Student: How does a binder grip a site where oily and aromatic side chains lie among acidic ones? That is the problem on this DUF779 domain-containing protein from Microbacterium esteraromaticum.

The target sequence is: MPAQQRPVGTRLTRTERQLMELLCSGTDAQSAIAREQLMQAQWGGYPHAECECFLLTFAGRAGLAPIDHDGGPFAMVEVSAHSETLGFIELWVVDGYLHSVDYMPFGDDHVQIPTRETHELTFAGRG

The starting minibinder is: NREDLEIRRLRKEFFRLLKRLIREGGLRKSEAVEIVKEVNRNFHSPEDYRAAIRELLRRLRGR

Co-folded model of the target and the binder:
């Protein structure tokens, strides 16, 4: 059952923030820039009615360095249950700024993004 | 950048075709995981994904 829509520009939920923190947990310089952006990131909406994949937005970008990343997702989290990989959650950067979080399951379609309460989530590296 | 959004779109299509191939028995899930890891390391352009999509379509039709 999809959650009731929030206004665009509100805070990320606790679950969304925890996922973003894991996606931005890399030790490289670009991940450090991503963590600075995350401090200012707001919920940008659910782009599809059938899932809780979400966009990120910013009220303003003043003082935020752009992320230098090209070609594919910025970072990924592997989703597992019972030692089997179920899919990947991926973070996208567009024009240097945090843009979207997508869950890419190998199995059935989804409404909710996996959480650490429901699944094993492991940082799977920068793309 | 429009290229990153195009890659994102193509990657979603690539995943959709992988899921279909798994469902139809043409690919094991463990193989699909390794394909995705290889894609994550090596694919950086829309054409990389278009070539992979063409190959997956060929495999689906070659049955």
């Amino acid at each position: 059952m999809p959650a009731q829509q929030r206004p665009v520009g509100t805070r990320l939920t606790r679950t969304e923030r925890q996922l973003m923190e894991l996606l931005c947990s890399g030790t490289d310089a670009q991940s450090a820039i991503a963590r600075e952006q995350l401090m200012q990131a707001q919920w940008g909406g659910y782009p599809h009615a059938e899932c809780e994949c979400f966009l990120l937005t910013f009220a303003g970008r003043a003082g935020l360095a752009p992320i230098d990343h090209d070609g594919g997702p910025f970072a990924m989290v592997e989703v597992s249950a019972h030692s089997e990989t179920l899919g990947f959650i991926e973070l996208w950067v567009v024009d240097g700024y945090l843009h979207s979080v997508d869950y890419m399951p190998f199995g059935d379609d989804h409404v909710q993004i996996p959480t650490r309460e429901t699944h094993e989530l492991t940082f799977a590296g920068r793309g | 950048n429009r290229e990153d959004l195009e890659i994102r779109r193509l990657r979603k299509e690539f995943f959709r075709l992988l899921k279909r191939l798994i469902r139809e028995g043409g690919l094991r899930k463990s193989e699909a995981v390794e394909i995705v890891k290889e894609v994550n390391r090596n694919f950086h352009s829309p054409e990389d994904y278009r070539a992979a999509i063409r190959e997956l379509l060929r495999r689906l039709r070659g049955r």

Tutor: It has to cover the nonpolar surface without leaving carboxylates cut off from water and polar partners. This binder lays two helices across the target's strands and adjoining loops. All the structures and outcomes we discuss come from prediction, and none has been measured. Each variant is made from the best design so far, the parent, and compared with it.

Student: Take R41→Q. The binder's R41, in helix 2, has no steady contact with the target.

Tutor: Predicted affinity is about the same, so the parent stays. Glutamine finds no lasting partner either, which probably explains the indifference.

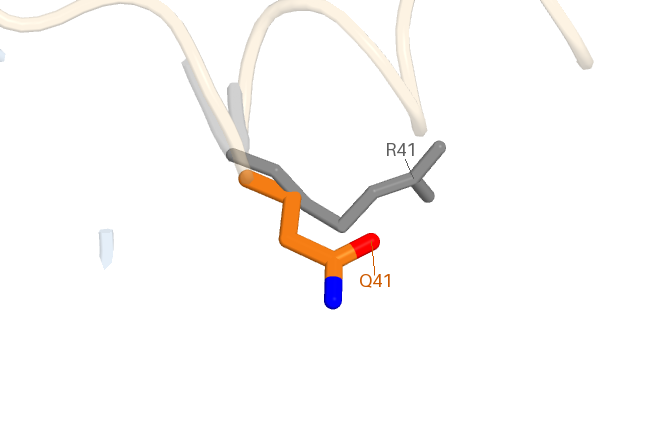
R41→Q, with no target residue near enough to draw; close-ups show the old side chain in gray, the new one in orange and target residues in blue. Only one of the repeated predictions is pictured each time, with dashes for its possible hydrogen bonds; only those that persist from model to model count as bonds in the text.

Student: What about V36→D? That valine in helix 2 rests against the target's F88 and F106.

Tutor: The calculation disfavors it. Aspartate loses both ring contacts and sits near the target's E90. Placing a charge in an oily patch, close to a like charge, is the likely cost.

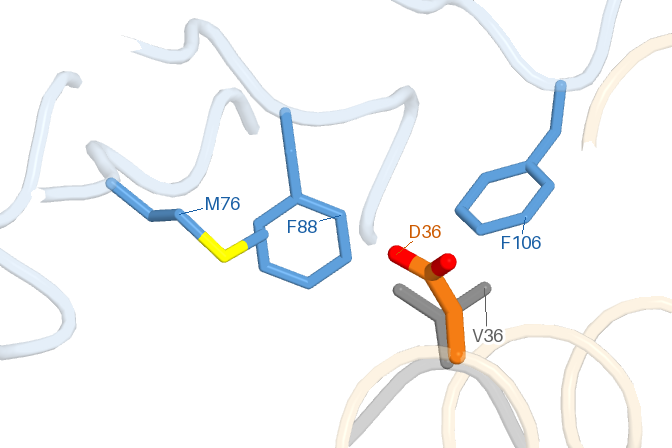
V36→D beside the target's M76, F88 and F106.

Student: In helix 1, K19 lies against the target's P105 and F106, hydrogen-bonds to the G107 backbone and forms a salt bridge with D109. What does K19→E do?

Tutor: Predicted affinity falls. Of those contacts, glutamate keeps only F106. It cannot donate a hydrogen bond to a backbone carbonyl, and its charge presumably suits this acidic loop poorly.

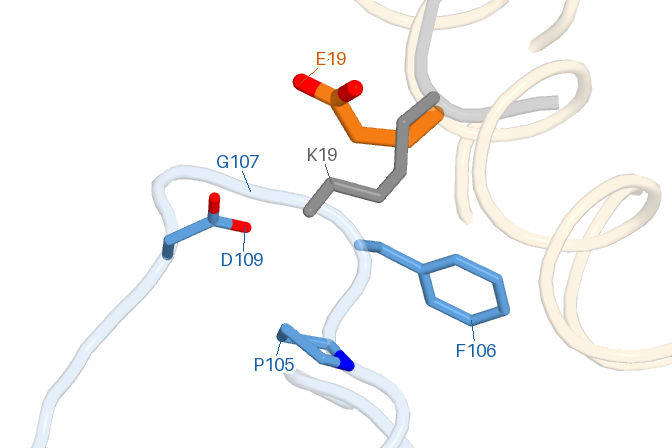
K19→E with the target's P105, F106, G107 and D109.

Student: And K19→R, replacing the same lysine on that loop?

Tutor: This one is favored by the calculation and becomes the parent. Arginine still lies against the target's P105 and F106, but hydrogen-bonds to the P105 backbone, giving up the links to G107 and D109. So that salt bridge is dispensable. The flat guanidinium group may fit the loop's backbone better than lysine's tip does.

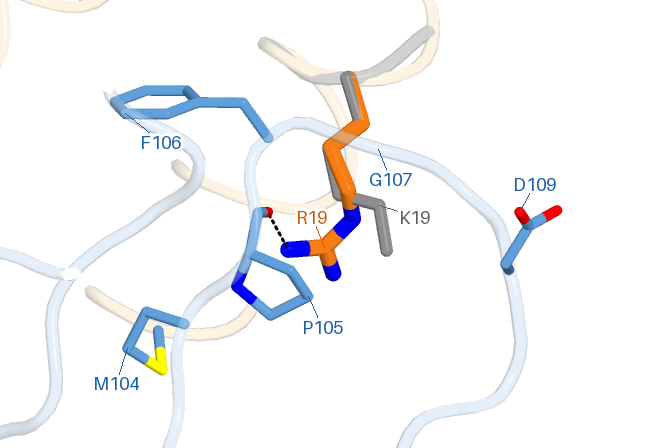
K19→R with the target's M104, P105, F106, G107 and D109.

Student: With R19 in place, how does I7→L fare? The helix 1 isoleucine touches the target's G71 and W92.

Tutor: The calculation has no real preference, and I7 stays. Leucine reaches the same residues, so either shape seems to serve. Elsewhere the binder's H44 gains contact with the target's G71, while the binder's D4 lets go of that loop.

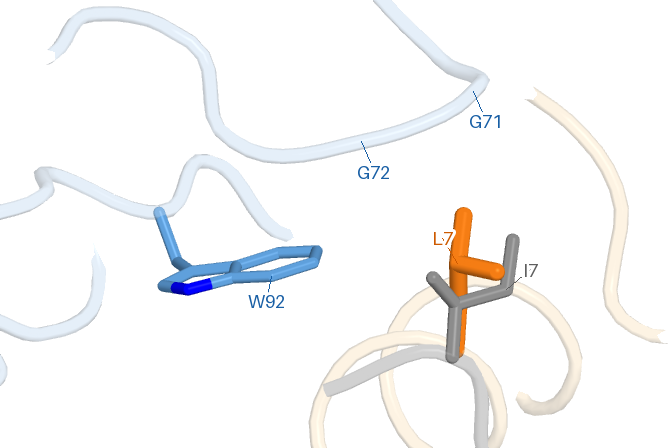
I7→L near the target's G71, G72 and W92.

Student: Its neighbor R8 leans on the target's W92, hydrogen-bonds to S100 and pairs with the charge of D102. What happens with R8→V?

Tutor: Predicted affinity falls sharply. Valine still meets W92, but the bonds to S100 and D102 disappear. Contact with the ring is apparently not enough without a polar group that reaches those partners.

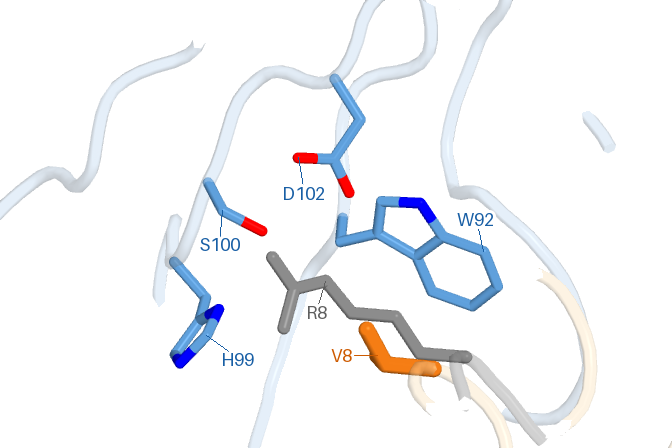
R8→V with the target's W92, H99, S100 and D102.

Student: How about R19→Y? The arginine holds the target's P105 backbone and rests on P105 and F106.

Tutor: It is strongly disfavored. Tyrosine settles against F106 and G107 with no hydrogen bond to P105, and the binder's N1, D4 and L5 lose contacts too. A rigid ring probably cannot follow this loop as a flexible, positive side chain can.

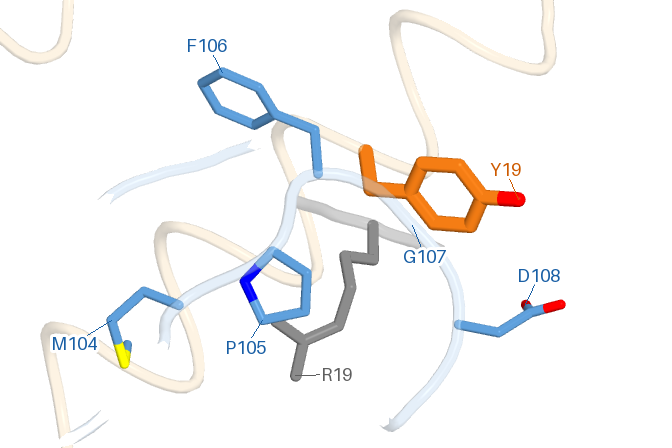
R19→Y beside the target's M104 through D108.

Student: Suppose we take R8→F, at the arginine that meets the target's W92, S100 and D102.

Tutor: That brings a large fall in predicted affinity. Phenylalanine touches W92 but offers S100 and D102 no hydrogen bonds. With both a small and a large nonpolar residue doing badly, the missing polar contacts look like the cause.

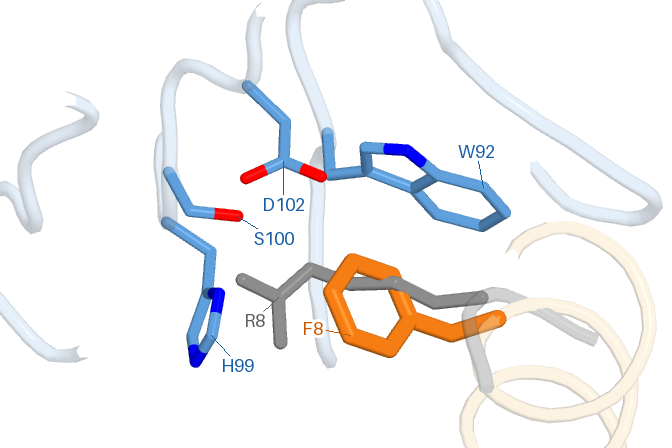
R8→F with the target's W92, H99, S100 and D102.

Student: In helix 2, K29 forms a salt bridge with the target's E84 and lies along F106. What comes of K29→M?

Tutor: The variant is disfavored by the calculation. Methionine preserves the F106 contact but cannot pair with E84. Since it mimics lysine's greasy stem, the result suggests that the charged tip contributes.

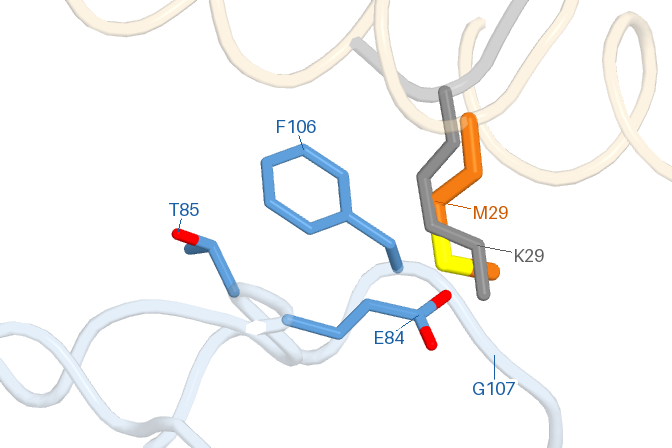
K29→M near the target's E84, T85, F106 and G107.

Student: And F15→W? This helix 1 phenylalanine sits on the target's M104 and F106.

Tutor: Predicted affinity goes down. Tryptophan keeps those contacts, adds F88 and P105, and hydrogen-bonds to E90, so its own contacts do not explain the result. The binder's K12 does lose touch with M104, which might reflect crowding. Touching more of the target need not improve a design.

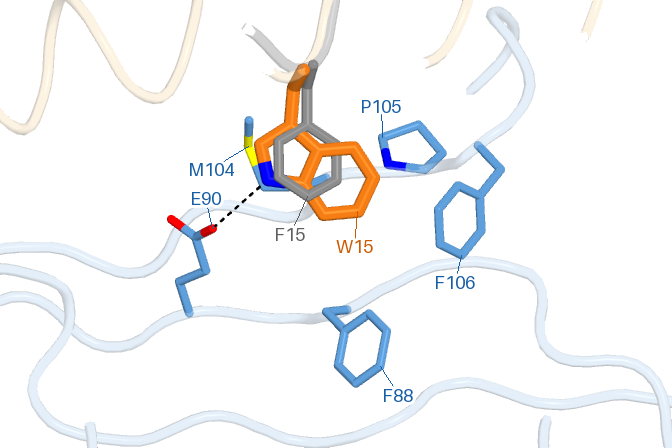
F15→W among the target's F88, E90, M104, P105 and F106.

Student: R11, also in helix 1, contacts the target's P73 and W92 and both touches and salt-bridges E90. What does R11→K change?

Tutor: Very little in predicted affinity, and the parent keeps R11. Lysine retains the E90 salt bridge and the W92 contact, though not P73. A positive charge on a long stem seems to do most of the job.

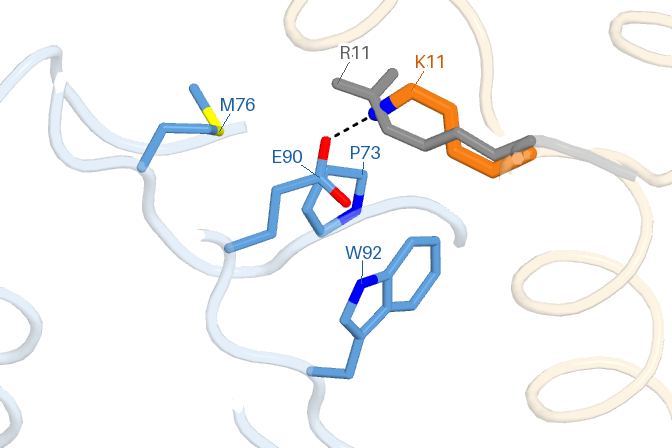
R11→K with the target's P73, M76, E90 and W92.

Student: What about F43→N, in a binder loop? The phenylalanine only grazes the target's G71.

Tutor: The calculation disfavors the mutation. Asparagine makes no steady target contact, and the binder's D4 and I7 lose their hold around the target's G71. The ring may help position the binder's own structure, but its faint direct contact hardly accounts for the result.

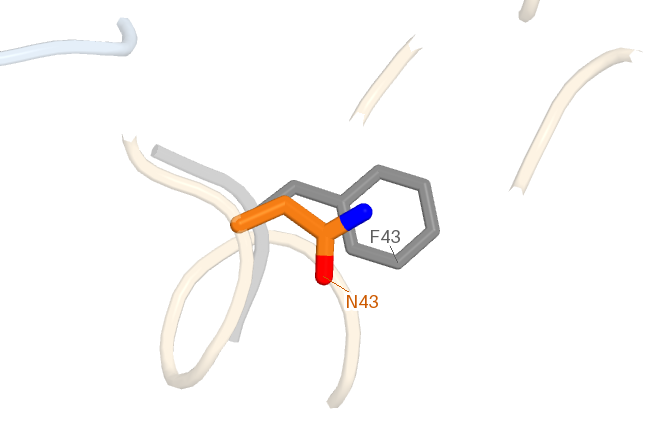
F43→N, with no target residue close enough to be drawn.

Student: N40 in helix 2 rests against the target's M76. How does N40→G turn out?

Tutor: Predicted affinity rises greatly, and this becomes the parent, carrying K19→R + N40→G. Glycine only brushes the target's P73, M76 and G127. Meanwhile the binder's D4 moves from D70 and G71 to V94 and the backbone of D95, despite that residue's like charge. The contacts give no clear explanation. Perhaps removing the side chain relieves crowding, or avoids burying an amide against methionine.

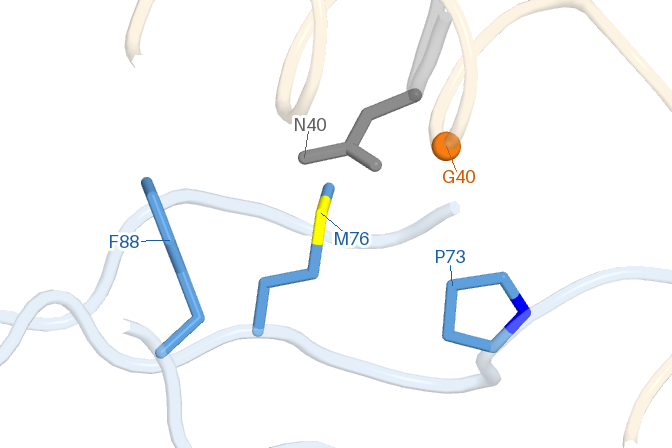
N40→G beside the target's P73, M76 and F88.

Student: On this parent, what does R8→Q do? The arginine still engages the target's W92, S100 and D102.

Tutor: Predicted affinity holds level, so R8 remains. Glutamine lies on W92 and hydrogen-bonds to both S100 and D102. Set beside valine and phenylalanine, it suggests that hydrogen bonding matters more here than charge, although those variants had an earlier parent.

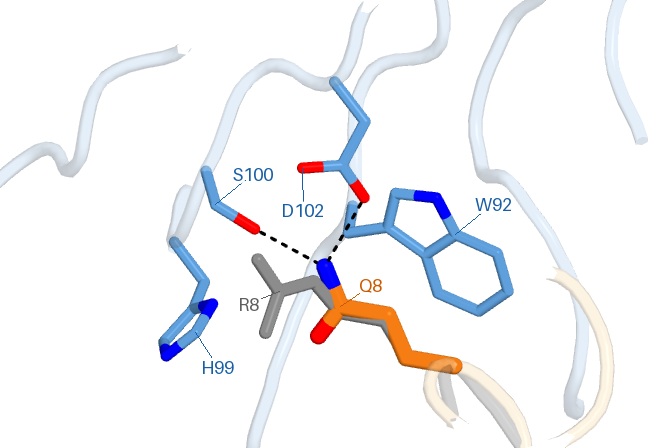
R8→Q with the target's W92, H99, S100 and D102.

Student: One helical turn along, K12 forms a salt bridge with the target's D102 and touches M104. What about K12→H?

Tutor: It is neither favored nor disfavored, and is not carried forward. Histidine hydrogen-bonds to D102 and nestles against it and M104. A hydrogen bond seems able to stand in for the salt bridge here too.

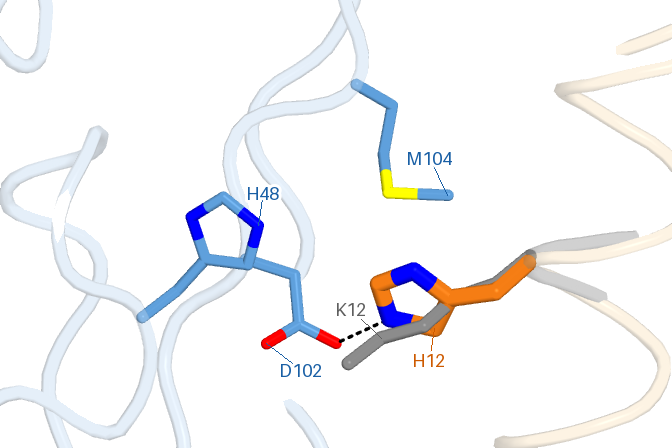
K12→H near the target's H48, D102 and M104.

Student: And I7→L on the G40 parent, where the isoleucine touches just the target's W92?

Tutor: The calculation again rates the two about equally, leaving I7 in place. Leucine keeps W92 and adds G71, a contact that appears to be worth little.

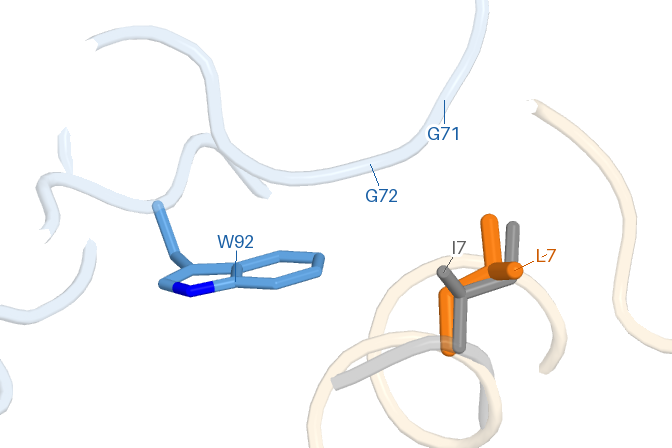
I7→L beside the target's G71, G72 and W92.

Student: K37 in helix 2 now pairs with the target's E78 and leans on F88. How does K37→V fare?

Tutor: There is no clear change in predicted affinity, and lysine stays. Valine keeps the F88 contact and gives up the salt bridge. That bridge comes and goes among other variants, so it is probably a loose one.

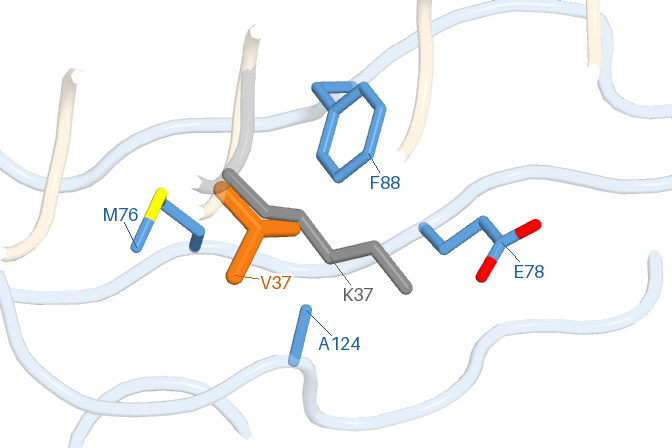
K37→V with the target's M76, E78, F88 and A124.

Student: In this parent, the binder's R41 hydrogen-bonds to the backbone of the target's A124. What does R41→Q do here?

Tutor: It leaves predicted affinity about where it was, and the parent is unchanged. Glutamine loses that bond and merely skims the target's M76, A124, R126 and G127. The bond presumably gains little over one made to water.

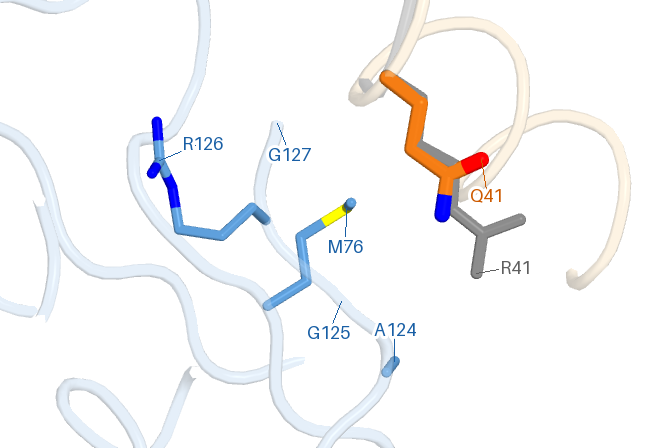
R41→Q near the target's M76 and A124 through G127.

Student: What about N1→G? The binder's first residue makes a backbone hydrogen bond to the target's D95.

Tutor: The calculation is indifferent, so N1 is kept. Glycine makes the same bond, as you might expect of a contact that needs no side chain.

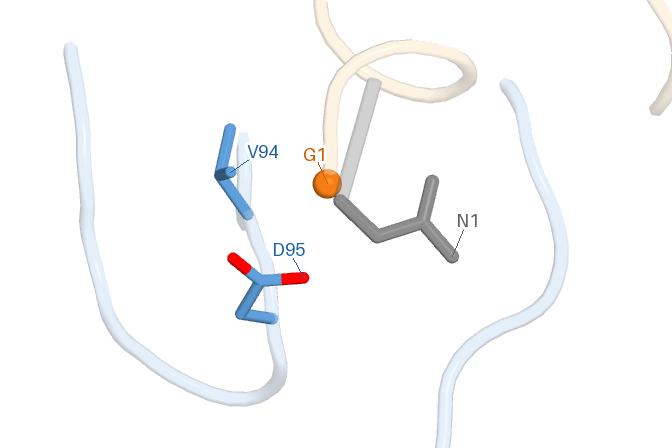
N1→G beside the target's V94 and D95.

Student: Which design comes out best overall?

Tutor: The one with K19→R + N40→G. The calculation strongly favors it over the start, and its interface is predicted with confidence.

Its sequence is: NREDLEIRRLRKEFFRLLRRLIREGGLRKSEAVEIVKEVGRNFHSPEDYRAAIRELLRRLRGR

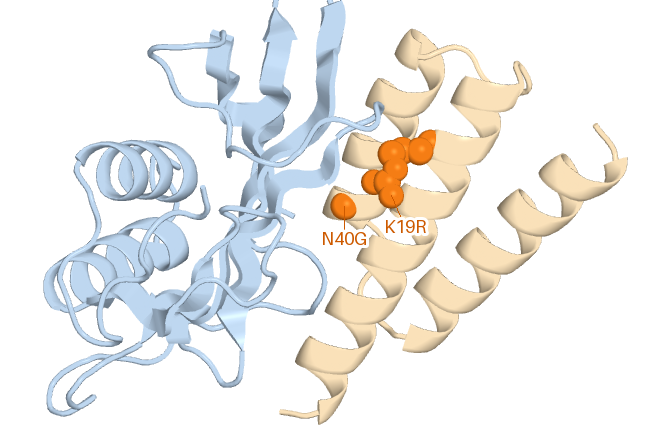
The whole final complex, with the target in pale blue, the binder in pale orange and the K19→R + N40→G positions as orange spheres.

Student: So what does this target want from a binder?

Tutor: The predictions favor a nonpolar center bordered by well-placed polar groups. The binder's F15, I22, A32, V33 and V36 cover the target patch formed by F88, M104 and F106. Within that center, aspartate at 36 and the bulkier tryptophan at 15 are both disfavored.

Around it, binder position 8 does best with a long polar side chain, arginine or glutamine, that lies on the target's W92 and bonds to S100 and D102. Valine and phenylalanine there are heavily disfavored. At 19 the predictions prefer arginine against the target's P105 and F106, then lysine, and argue against glutamate and especially tyrosine. Lysine at 29, facing the target's E84, is favored over methionine. Position 11 accepts arginine or lysine opposite E90, and position 12 accepts lysine or histidine opposite D102.

At binder position 40, facing the target's M76, glycine is strongly favored over asparagine, while the loop position 43 does better with phenylalanine than asparagine despite its scant contact. Positions 1, 7, 37 and 41 tolerate the mutations tried. Overall, the predictions favor covering the aromatic patch, supplying hydrogen-bond donors to the acids and backbone around it, and leaving room near M76.